Substitutions in a nanobody against a Corynebacterium acyl carrier protein

The target is a putative acyl carrier protein from Corynebacterium, or possibly one domain of it.

Target sequence: MELSQRLDLGKLGLDATTSDEPAPLEGDTMAQLAGLLVQVGAVEDADEISGTDTLDSLGVDSLTRIELAVRVEEQFGVQIDEGLWNSWATLSDAAAHLDQNSSP

Starting nanobody sequence: QVQLVESGGGLAQAGGSLRLSCAASGRTISNYIMAWFRQPPGKEREFVAAGAASSGFRYYADSVKGRFTISRDNAKNTVYLQMNSLKPEDTAVYYCAARERLSGGYYEYLDYWGQGTQVTVSS

The two are predicted to dock like this:
């Protein structure tokens, strides 16, 4: 219960934005990926994201990558194994695959 | 609070195998991302492996792919690292880590670390 989580007992606005059931992400696949990156704390604003970004260029640590992968599976109805994950060099690569293979 | 205690370290020969255990207490690990990190002598701590609770997804550092396997036994509240084909460069203190997924679209996390177990691989 430290500062990074310490925001809290009934945190004002954060409770409104942090309900136990996050709202479905909207927009095209890239917009949805950007929203997931915000949800996992990789970026503060979806507008910071470009299709040429990589998880390395965004500074996403290894534990956050696991959470992101799980959220991608949940959002797009796909299964991700390590081979598929590693085949996505950029966010555009991921979006292209998800466009063709998701079943939301 | 979850507490993590690693065990199973020790001396192995190159080409050998060891299985590390991370016993968790205080809370069940069923909803945690579980991971292993290591700190080689004189070097920074580095990522080894991680796995999600609710998914079959596992992620490994390139240096250990195909040789190490992370797994968990929720009934024993324990996570494992099976280390095969050991090399001298695998010598390190190995740390178990857990990250609790906080609910909602809120990106705040709590990370928990064990005290580490020494693995030494001789040539």

The site is largely helical, with nonpolar target residues such as L63, I66 and W85 set among the acidic D61, E67, E73 and E74. The nanobody meets it mainly through CDR2, CDR3 and nearby framework. Numbering is sequential along each chain, rather than following an antibody scheme.

All structures and binding outcomes here are computational predictions, untested by experiment. Each candidate adds substitutions to the reference, the best nanobody so far, and is compared with it.

Candidate 1. Y106I and D111E alter CDR3, where Y106 grazes target Q39 and D111 has no lasting contact. Predicted binding is about the same, and the reference stays. I106 still grazes Q39 and E111 only brushes target L63, so both positions seem peripheral.

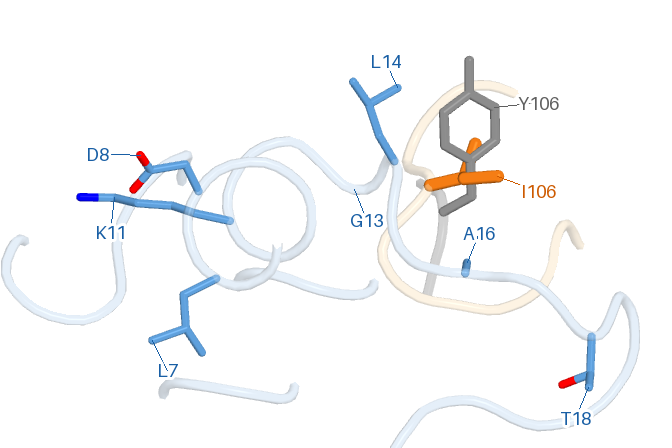
Y106I near target L7, D8, K11 and L14, with the old side chain gray, the new one orange and target residues blue. Throughout, dashed lines are the polar contacts of just the one model drawn; only those that persist from model to model count as bonds in the text.

Candidate 2. R99G and L102M also fall in CDR3. R99 forms a salt bridge with target D61 and rests against L63, while L102 skims target R71. The pair is predicted to diminish binding and is dropped. No reliable pose emerges. Glycine can supply neither arginine's charge nor its long aliphatic stem, a plausible cost, though L102M may contribute.

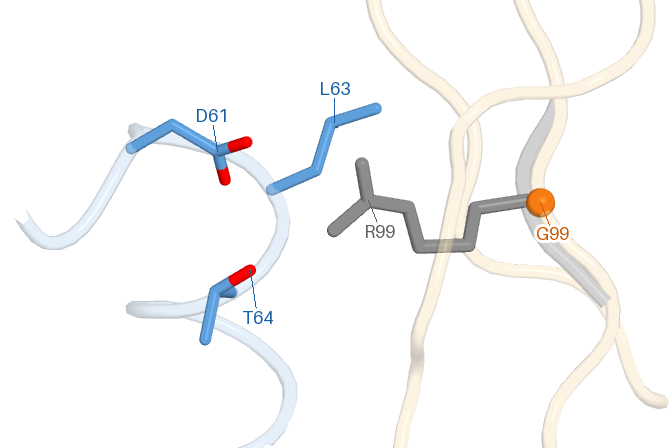
R99G laid onto the reference pose, beside target D61, L63 and T64.

Candidate 3. F57Y in CDR2 comes with S103L and G104L in CDR3. F57 lies against target I66, A69, I80, D81 and W85, S103 has no stable partner, and G104 makes a backbone hydrogen bond with target S19. Predicted binding hardly changes, so the reference stands. In a shifted pose, Y57 keeps the ring's contacts and adds target E82, L103 brushes D20, and L104 meets P22 instead of S19. Nanobody Y59 loses its hydrogen bond to target R65, and gains and losses may cancel.

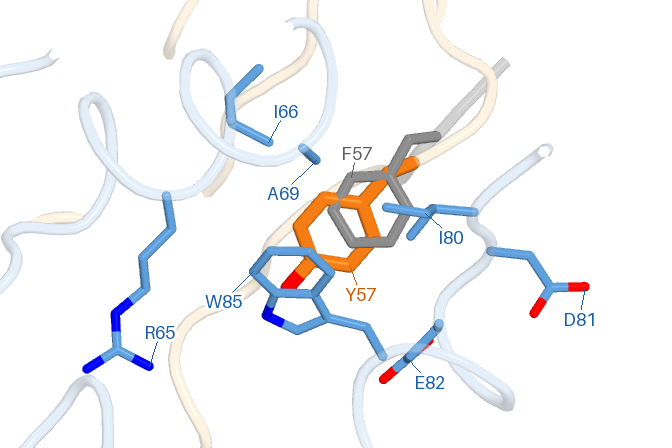
F57Y among target I66, A69, I80, E82 and W85.

Candidate 4. S55D in CDR2 joins G104K and L110S in CDR3. S55 hydrogen-bonds to target E73, G104 bonds to the S19 backbone, and L110 leans on target Q5. Predicted binding is weaker, and the set is discarded. The complex cannot be modelled with confidence. An aspartate beside E73 would bring like charges together, but the other substitutions could share the blame.

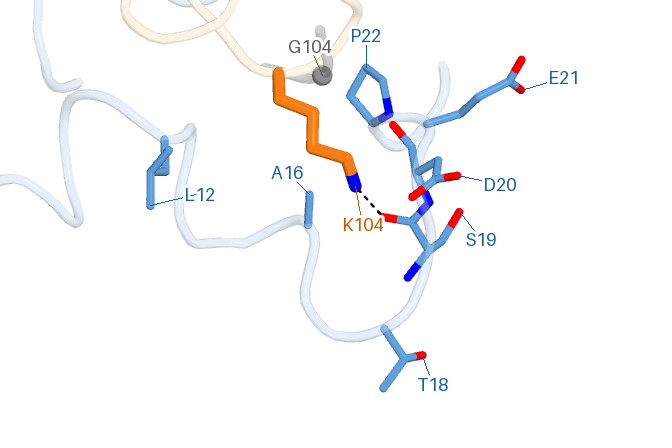
G104K near target S19, D20, E21 and P22.

Candidate 5. L102P replaces the CDR3 leucine that skims target R71. It is predicted to boost binding, and this candidate becomes the reference. P102 makes only light contact with target E67 and R71, but its neighbor R101 now reaches target V70. Proline restricts the backbone, so the benefit may come from shaping the loop.

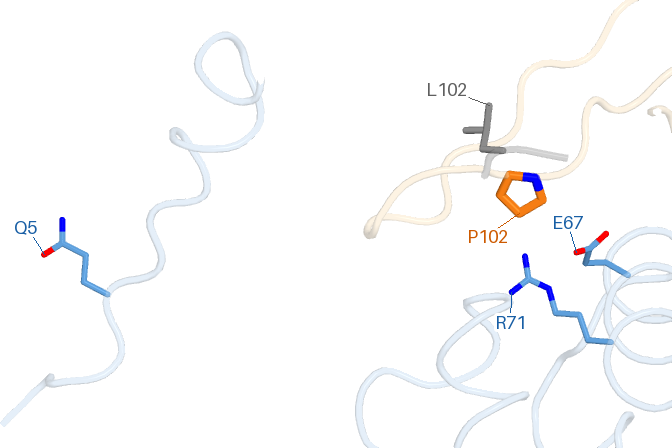
L102P beside target Q5, E67 and R71.

Candidate 6. S54N in CDR2 is combined with S103T and Y107A in CDR3. S54 grazes target V70 and E73, S103 grazes D20, and Y107 lies along target Q39, V40 and G41. Predicted binding is essentially unchanged, and none is kept. N54 stays marginal and T103 has no regular partner. A107 retains V40 and makes a backbone hydrogen bond with Q39, while nanobody Y106 settles against D20 and Q39, perhaps compensating for the missing ring.

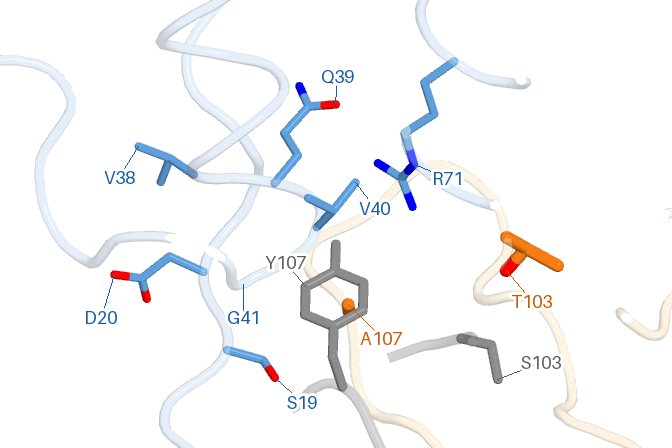
Y107A and S103T, with target D20, Q39, V40, G41 and R71.

Candidate 7. A52I enlarges a CDR2 residue that lightly touches target I66 and V70. The prediction shows no real change in binding, leaving the reference in place. I52 sits more firmly against I66, a natural nonpolar match that seems insufficient alone.

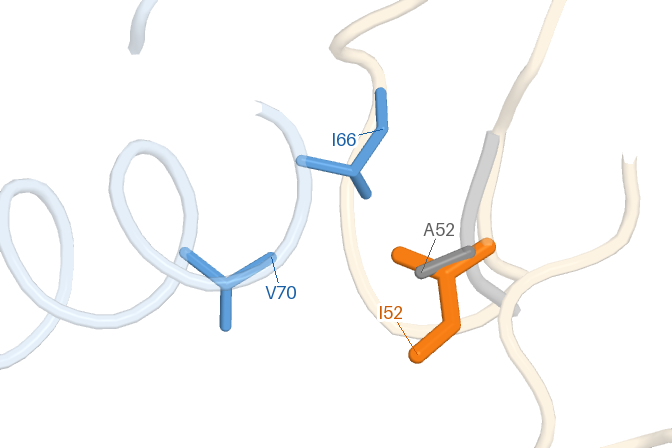
A52I beside target I66 and V70, with the old nanobody laid onto the new pose.

Candidate 8. G51K and F57Y both lie in CDR2. G51 just reaches target I66, and F57 covers I66, A69, W85 and the stretch from I80 to E82. Predicted binding is far weaker, and both are rejected. No dependable pose is found. Since candidate 3 tolerates F57Y, suspicion falls on the lysine, which may be too large for the glycine's place.

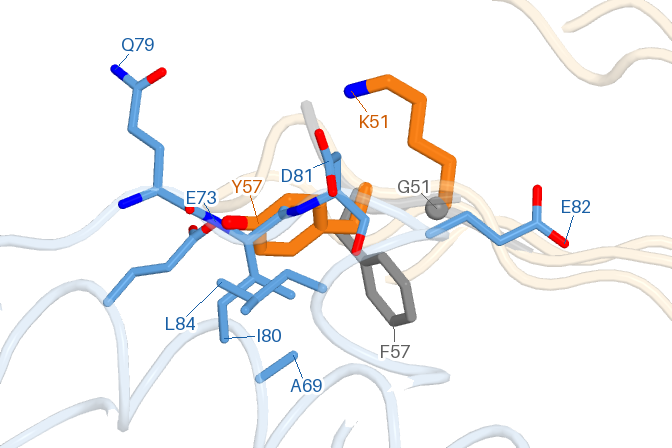
F57Y and G51K laid onto the reference pose, near target A69, E73, I80 and E82.

Candidate 9. A52I is paired with G105P in CDR3. A52 brushes target I66 and V70, and G105 has no consistent contact. Predicted binding is stronger, and both enter the reference. The pose shifts, with I52 against I66 and P105 touching target P22 and hydrogen-bonding through its backbone to R71. Nanobody A35 gains target L63 and Y107 gains T64 and E67, while Y109 loses a hydrogen bond to the target V40 backbone. Because A52I alone is neutral, G105P probably drives this step, possibly with the isoleucine's help.

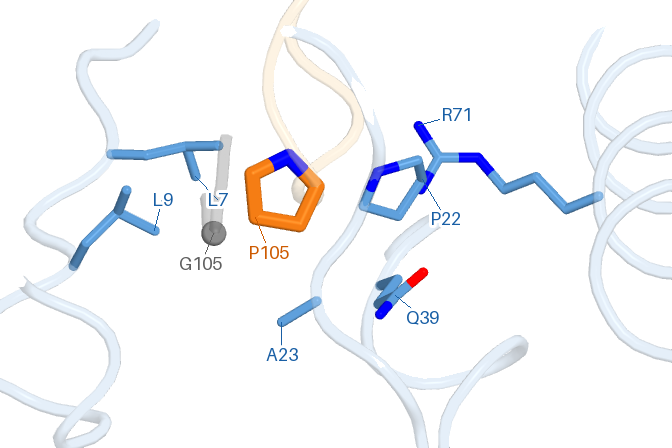
G105P near target P22, Q39 and R71.

Candidate 10. Y107H, E108H and Y109L rewrite a run of CDR3. Y107 makes a backbone hydrogen bond with target Q39 and contacts V40, T64 and E67. E108 rests on target L7, and Y109 grazes S4 and D61. Together they are predicted to diminish binding sharply, so the reference holds. None of the new residues keeps a stable contact, and the nanobody's A35 contact with L63 and P105 bond to R71 disappear. The whole stretch seems to disengage, with no single cause identifiable.

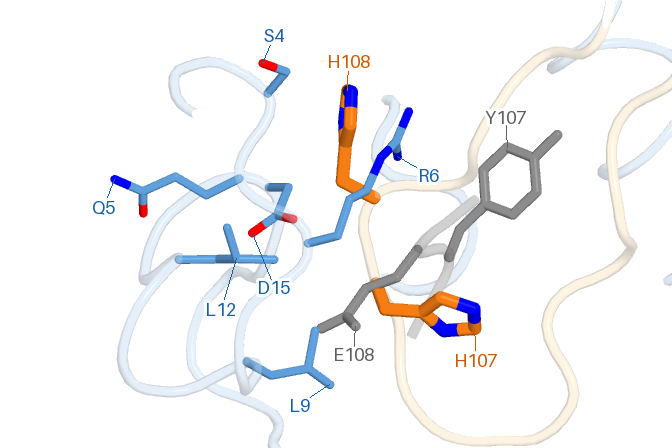
Y107H and E108H near target S4, Q5, R6 and L9, with the old nanobody laid onto the new pose.

Candidate 11. G56V in CDR2 accompanies Y107H and L110V in CDR3. G56 skims target I80, Y107 engages Q39, V40, T64 and E67, and L110 skims S4. This set is predicted to boost binding and becomes the reference. In a shifted pose, V56 lies against target Q79 and D81, H107 has no lasting partner, and V110 brushes L63. The backbone of nanobody S103 now hydrogen-bonds to target E67 and R71, and P105 meets G41. These gains may outweigh the lost Y107 contacts and smaller losses at nanobody A35, F57 and Y59, but no one substitution can be credited.

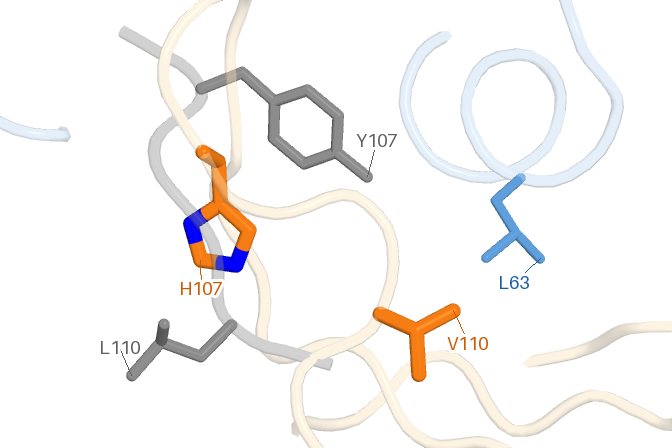
Y107H and L110V with target L63, the old nanobody laid onto the new pose.

Candidate 12. F57V shrinks the CDR2 side chain spanning target I66, A69, I80, E82 and W85. Predicted binding weakens, and phenylalanine stays. V57 reaches only A69 and I80. Valine is nonpolar too, so this patch appears to need the breadth of a ring, consistent with the earlier tolerance of tyrosine.

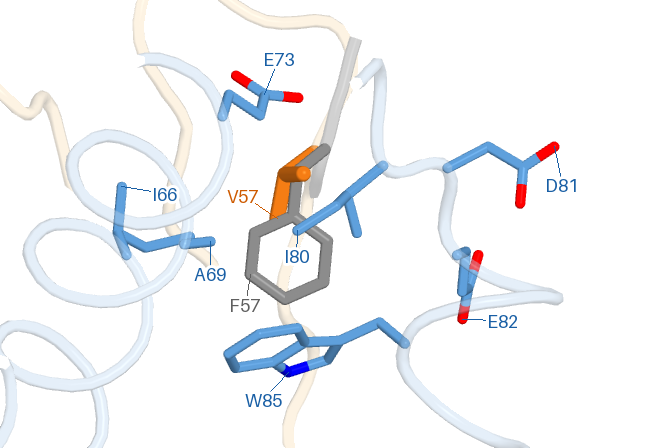
F57V among target I66, A69, I80, E82 and W85.

Candidate 13. P105G restores the original CDR3 glycine where proline rests against target G41. Predicted binding is comparable, and the reference keeps P105. G105 only grazes target Q39, V40 and G41. Nanobody Y109 loses target D61 and L63, but R99 bridges to D61, and I33 and A35 reach L63. The proline's earlier value evidently depends on its surroundings.

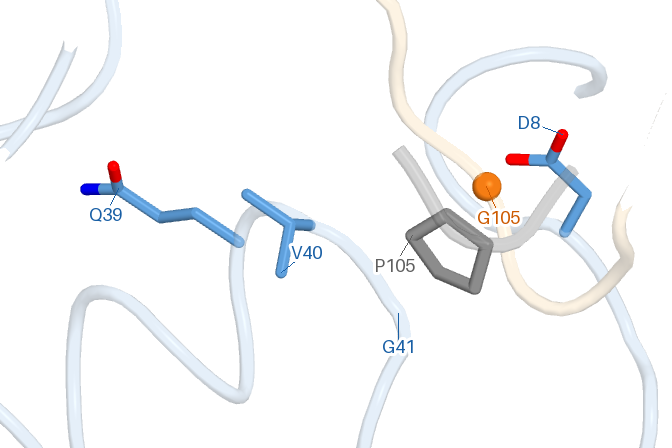
P105G beside target Q39, V40 and G41.

Candidate 14. S30D in CDR1 comes with S103R and Y109P in CDR3. S30 has no regular contact, S103 hydrogen-bonds to target E67 and R71, and Y109 lies over D61 and L63. The combination is predicted to diminish binding and is set aside. D30 remains unengaged, R103 forms a salt bridge with target D20 instead, and P109 loses hold of the target. The new charge pair probably cannot repay the lost hydrogen bonds and aromatic contact.

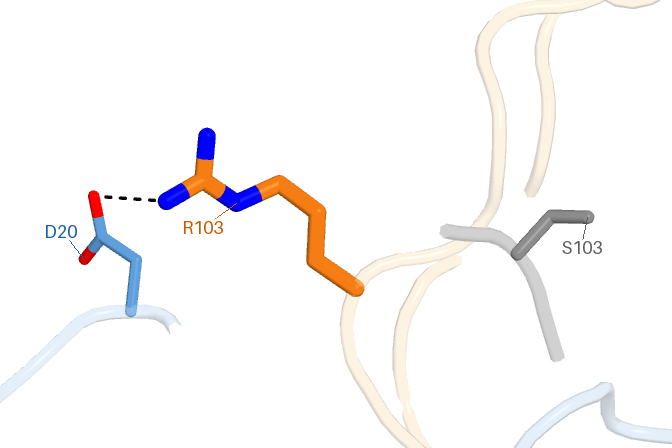
S103R beside target D20, with the old nanobody laid onto the new pose.

Candidate 15. S55G removes the CDR2 side chain that hydrogen-bonds to target E73. Predicted binding is much weaker, so serine is retained. G55 makes no lasting contact, and nanobody I52 slips from target I66 to V70. As a lone substitution, this suggests that the small hydroxyl anchors CDR2, though glycine's flexibility may also matter.

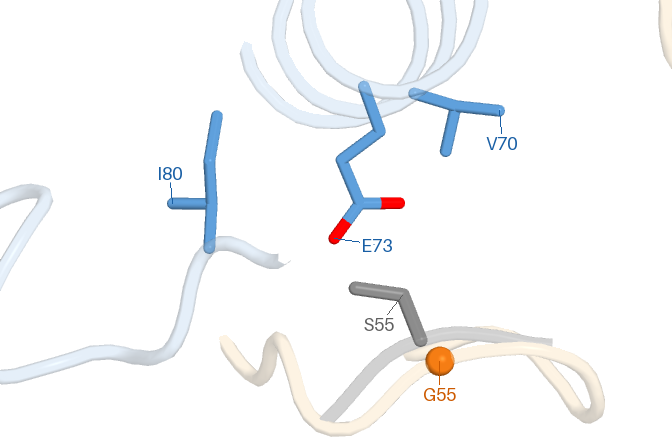
S55G near target V70, E73 and I80.

Candidate 16. S55H in CDR2 is paired with R101V in CDR3. S55 bonds to target E73. R101 forms salt bridges with target E67 and E74 and lies along V70, close to the like-charged R71. The pair is predicted to diminish binding greatly and is not kept. H55 still hydrogen-bonds to E73 and adds V70, whereas V101 merely touches E67. The lost salt bridges are a likely cause, but histidine's bulk may also disturb CDR2, where A50 loses target I66 and V56 loses Q79.

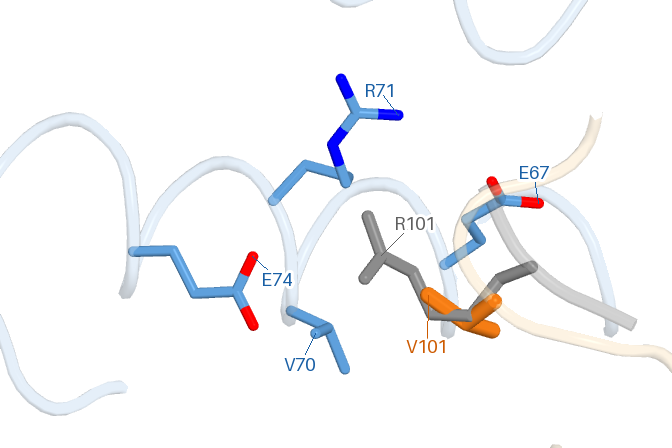
R101V among target E67, V70, R71 and E74.

Candidate 17. Y109W enlarges the CDR3 ring lying over target D61 and L63. Weaker binding is predicted, and tyrosine remains. W109 only brushes L63, and nanobody P105 loses target G41. The larger ring apparently fits this spot less well, so aromatic character alone is not enough.

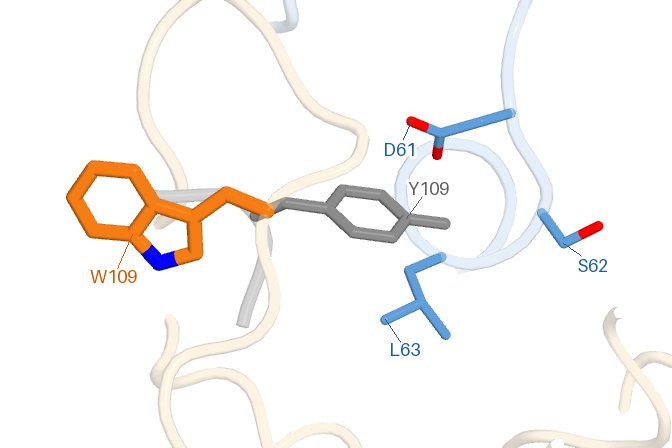
Y109W beside target D61, S62 and L63.

Candidate 18. R101K and P102F alter neighbors in CDR3. R101 bridges target E67 and E74 and contacts V70, while P102 rests on target D20. Predicted binding is weaker, and the reference is unchanged. K101 keeps only the E74 salt bridge, although nanobody R99 picks up E67. F102 spreads over D20, E67, V70, R71 and E74, but nanobody S103 loses its backbone bond to R71. Broader contact may not make up for losing arginine's forked charged group and proline's constraint.

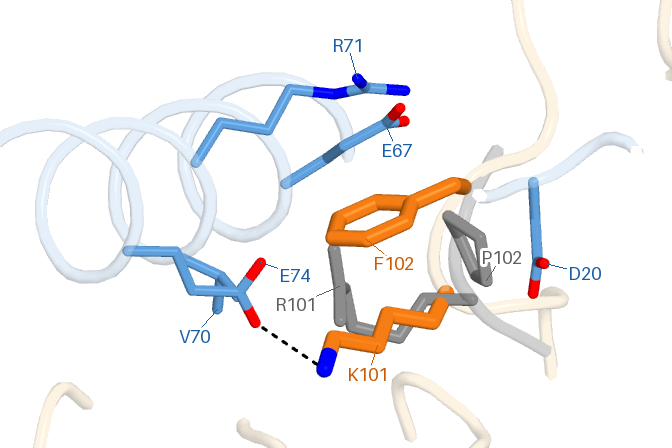
P102F and R101K with target D20, E67, V70, R71 and E74.

The best design overall is candidate 11, carrying A52I, G56V, L102P, G105P, Y107H and L110V. Its predicted binding is far stronger than that of the starting nanobody, and its modelled interface is moderately confident.

Final nanobody sequence: QVQLVESGGGLAQAGGSLRLSCAASGRTISNYIMAWFRQPPGKEREFVAAGIASSVFRYYADSVKGRFTISRDNAKNTVYLQMNSLKPEDTAVYYCAARERPSGPYHEYVDYWGQGTQVTVSS

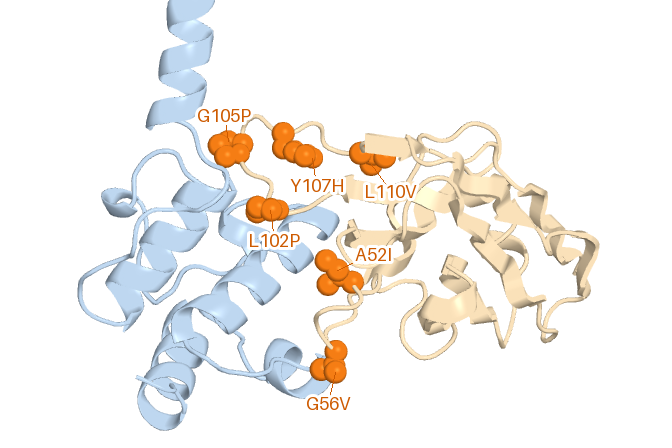
The final complex, with the target pale blue, the nanobody pale orange and side chains that differ from the start as orange spheres.

Against this target, the predictions favor nonpolar cover over L63 and I66, edged by well-placed polar groups. Nanobody I33, F37, F47, A50 and I52 supply much of that cover, with Y59 hydrogen-bonding to target R65. The clearest preferences, from single substitutions, are an aromatic ring at nanobody position 57 for the patch around target I66, I80 and W85, serine at 55 for target E73, proline over leucine at 102, and tyrosine over tryptophan at 109 for target D61 and L63.

Less directly, the predictions favor arginine at nanobody position 101 to span target E67 and E74, arginine at 99 beside L63, serine at 103 bonding to E67 and R71, and valine at 56 against Q79 and D81. Nanobody positions 54, 106, 107 and 111 appear more forgiving, and proline at 105 is dispensable in the final setting. The changes to avoid are shrinking the ring at 57, removing the hydroxyl at 55 and, more tentatively, placing an acid beside target E73, putting a long charged side chain at 51, or replacing positions 107 to 109 all at once.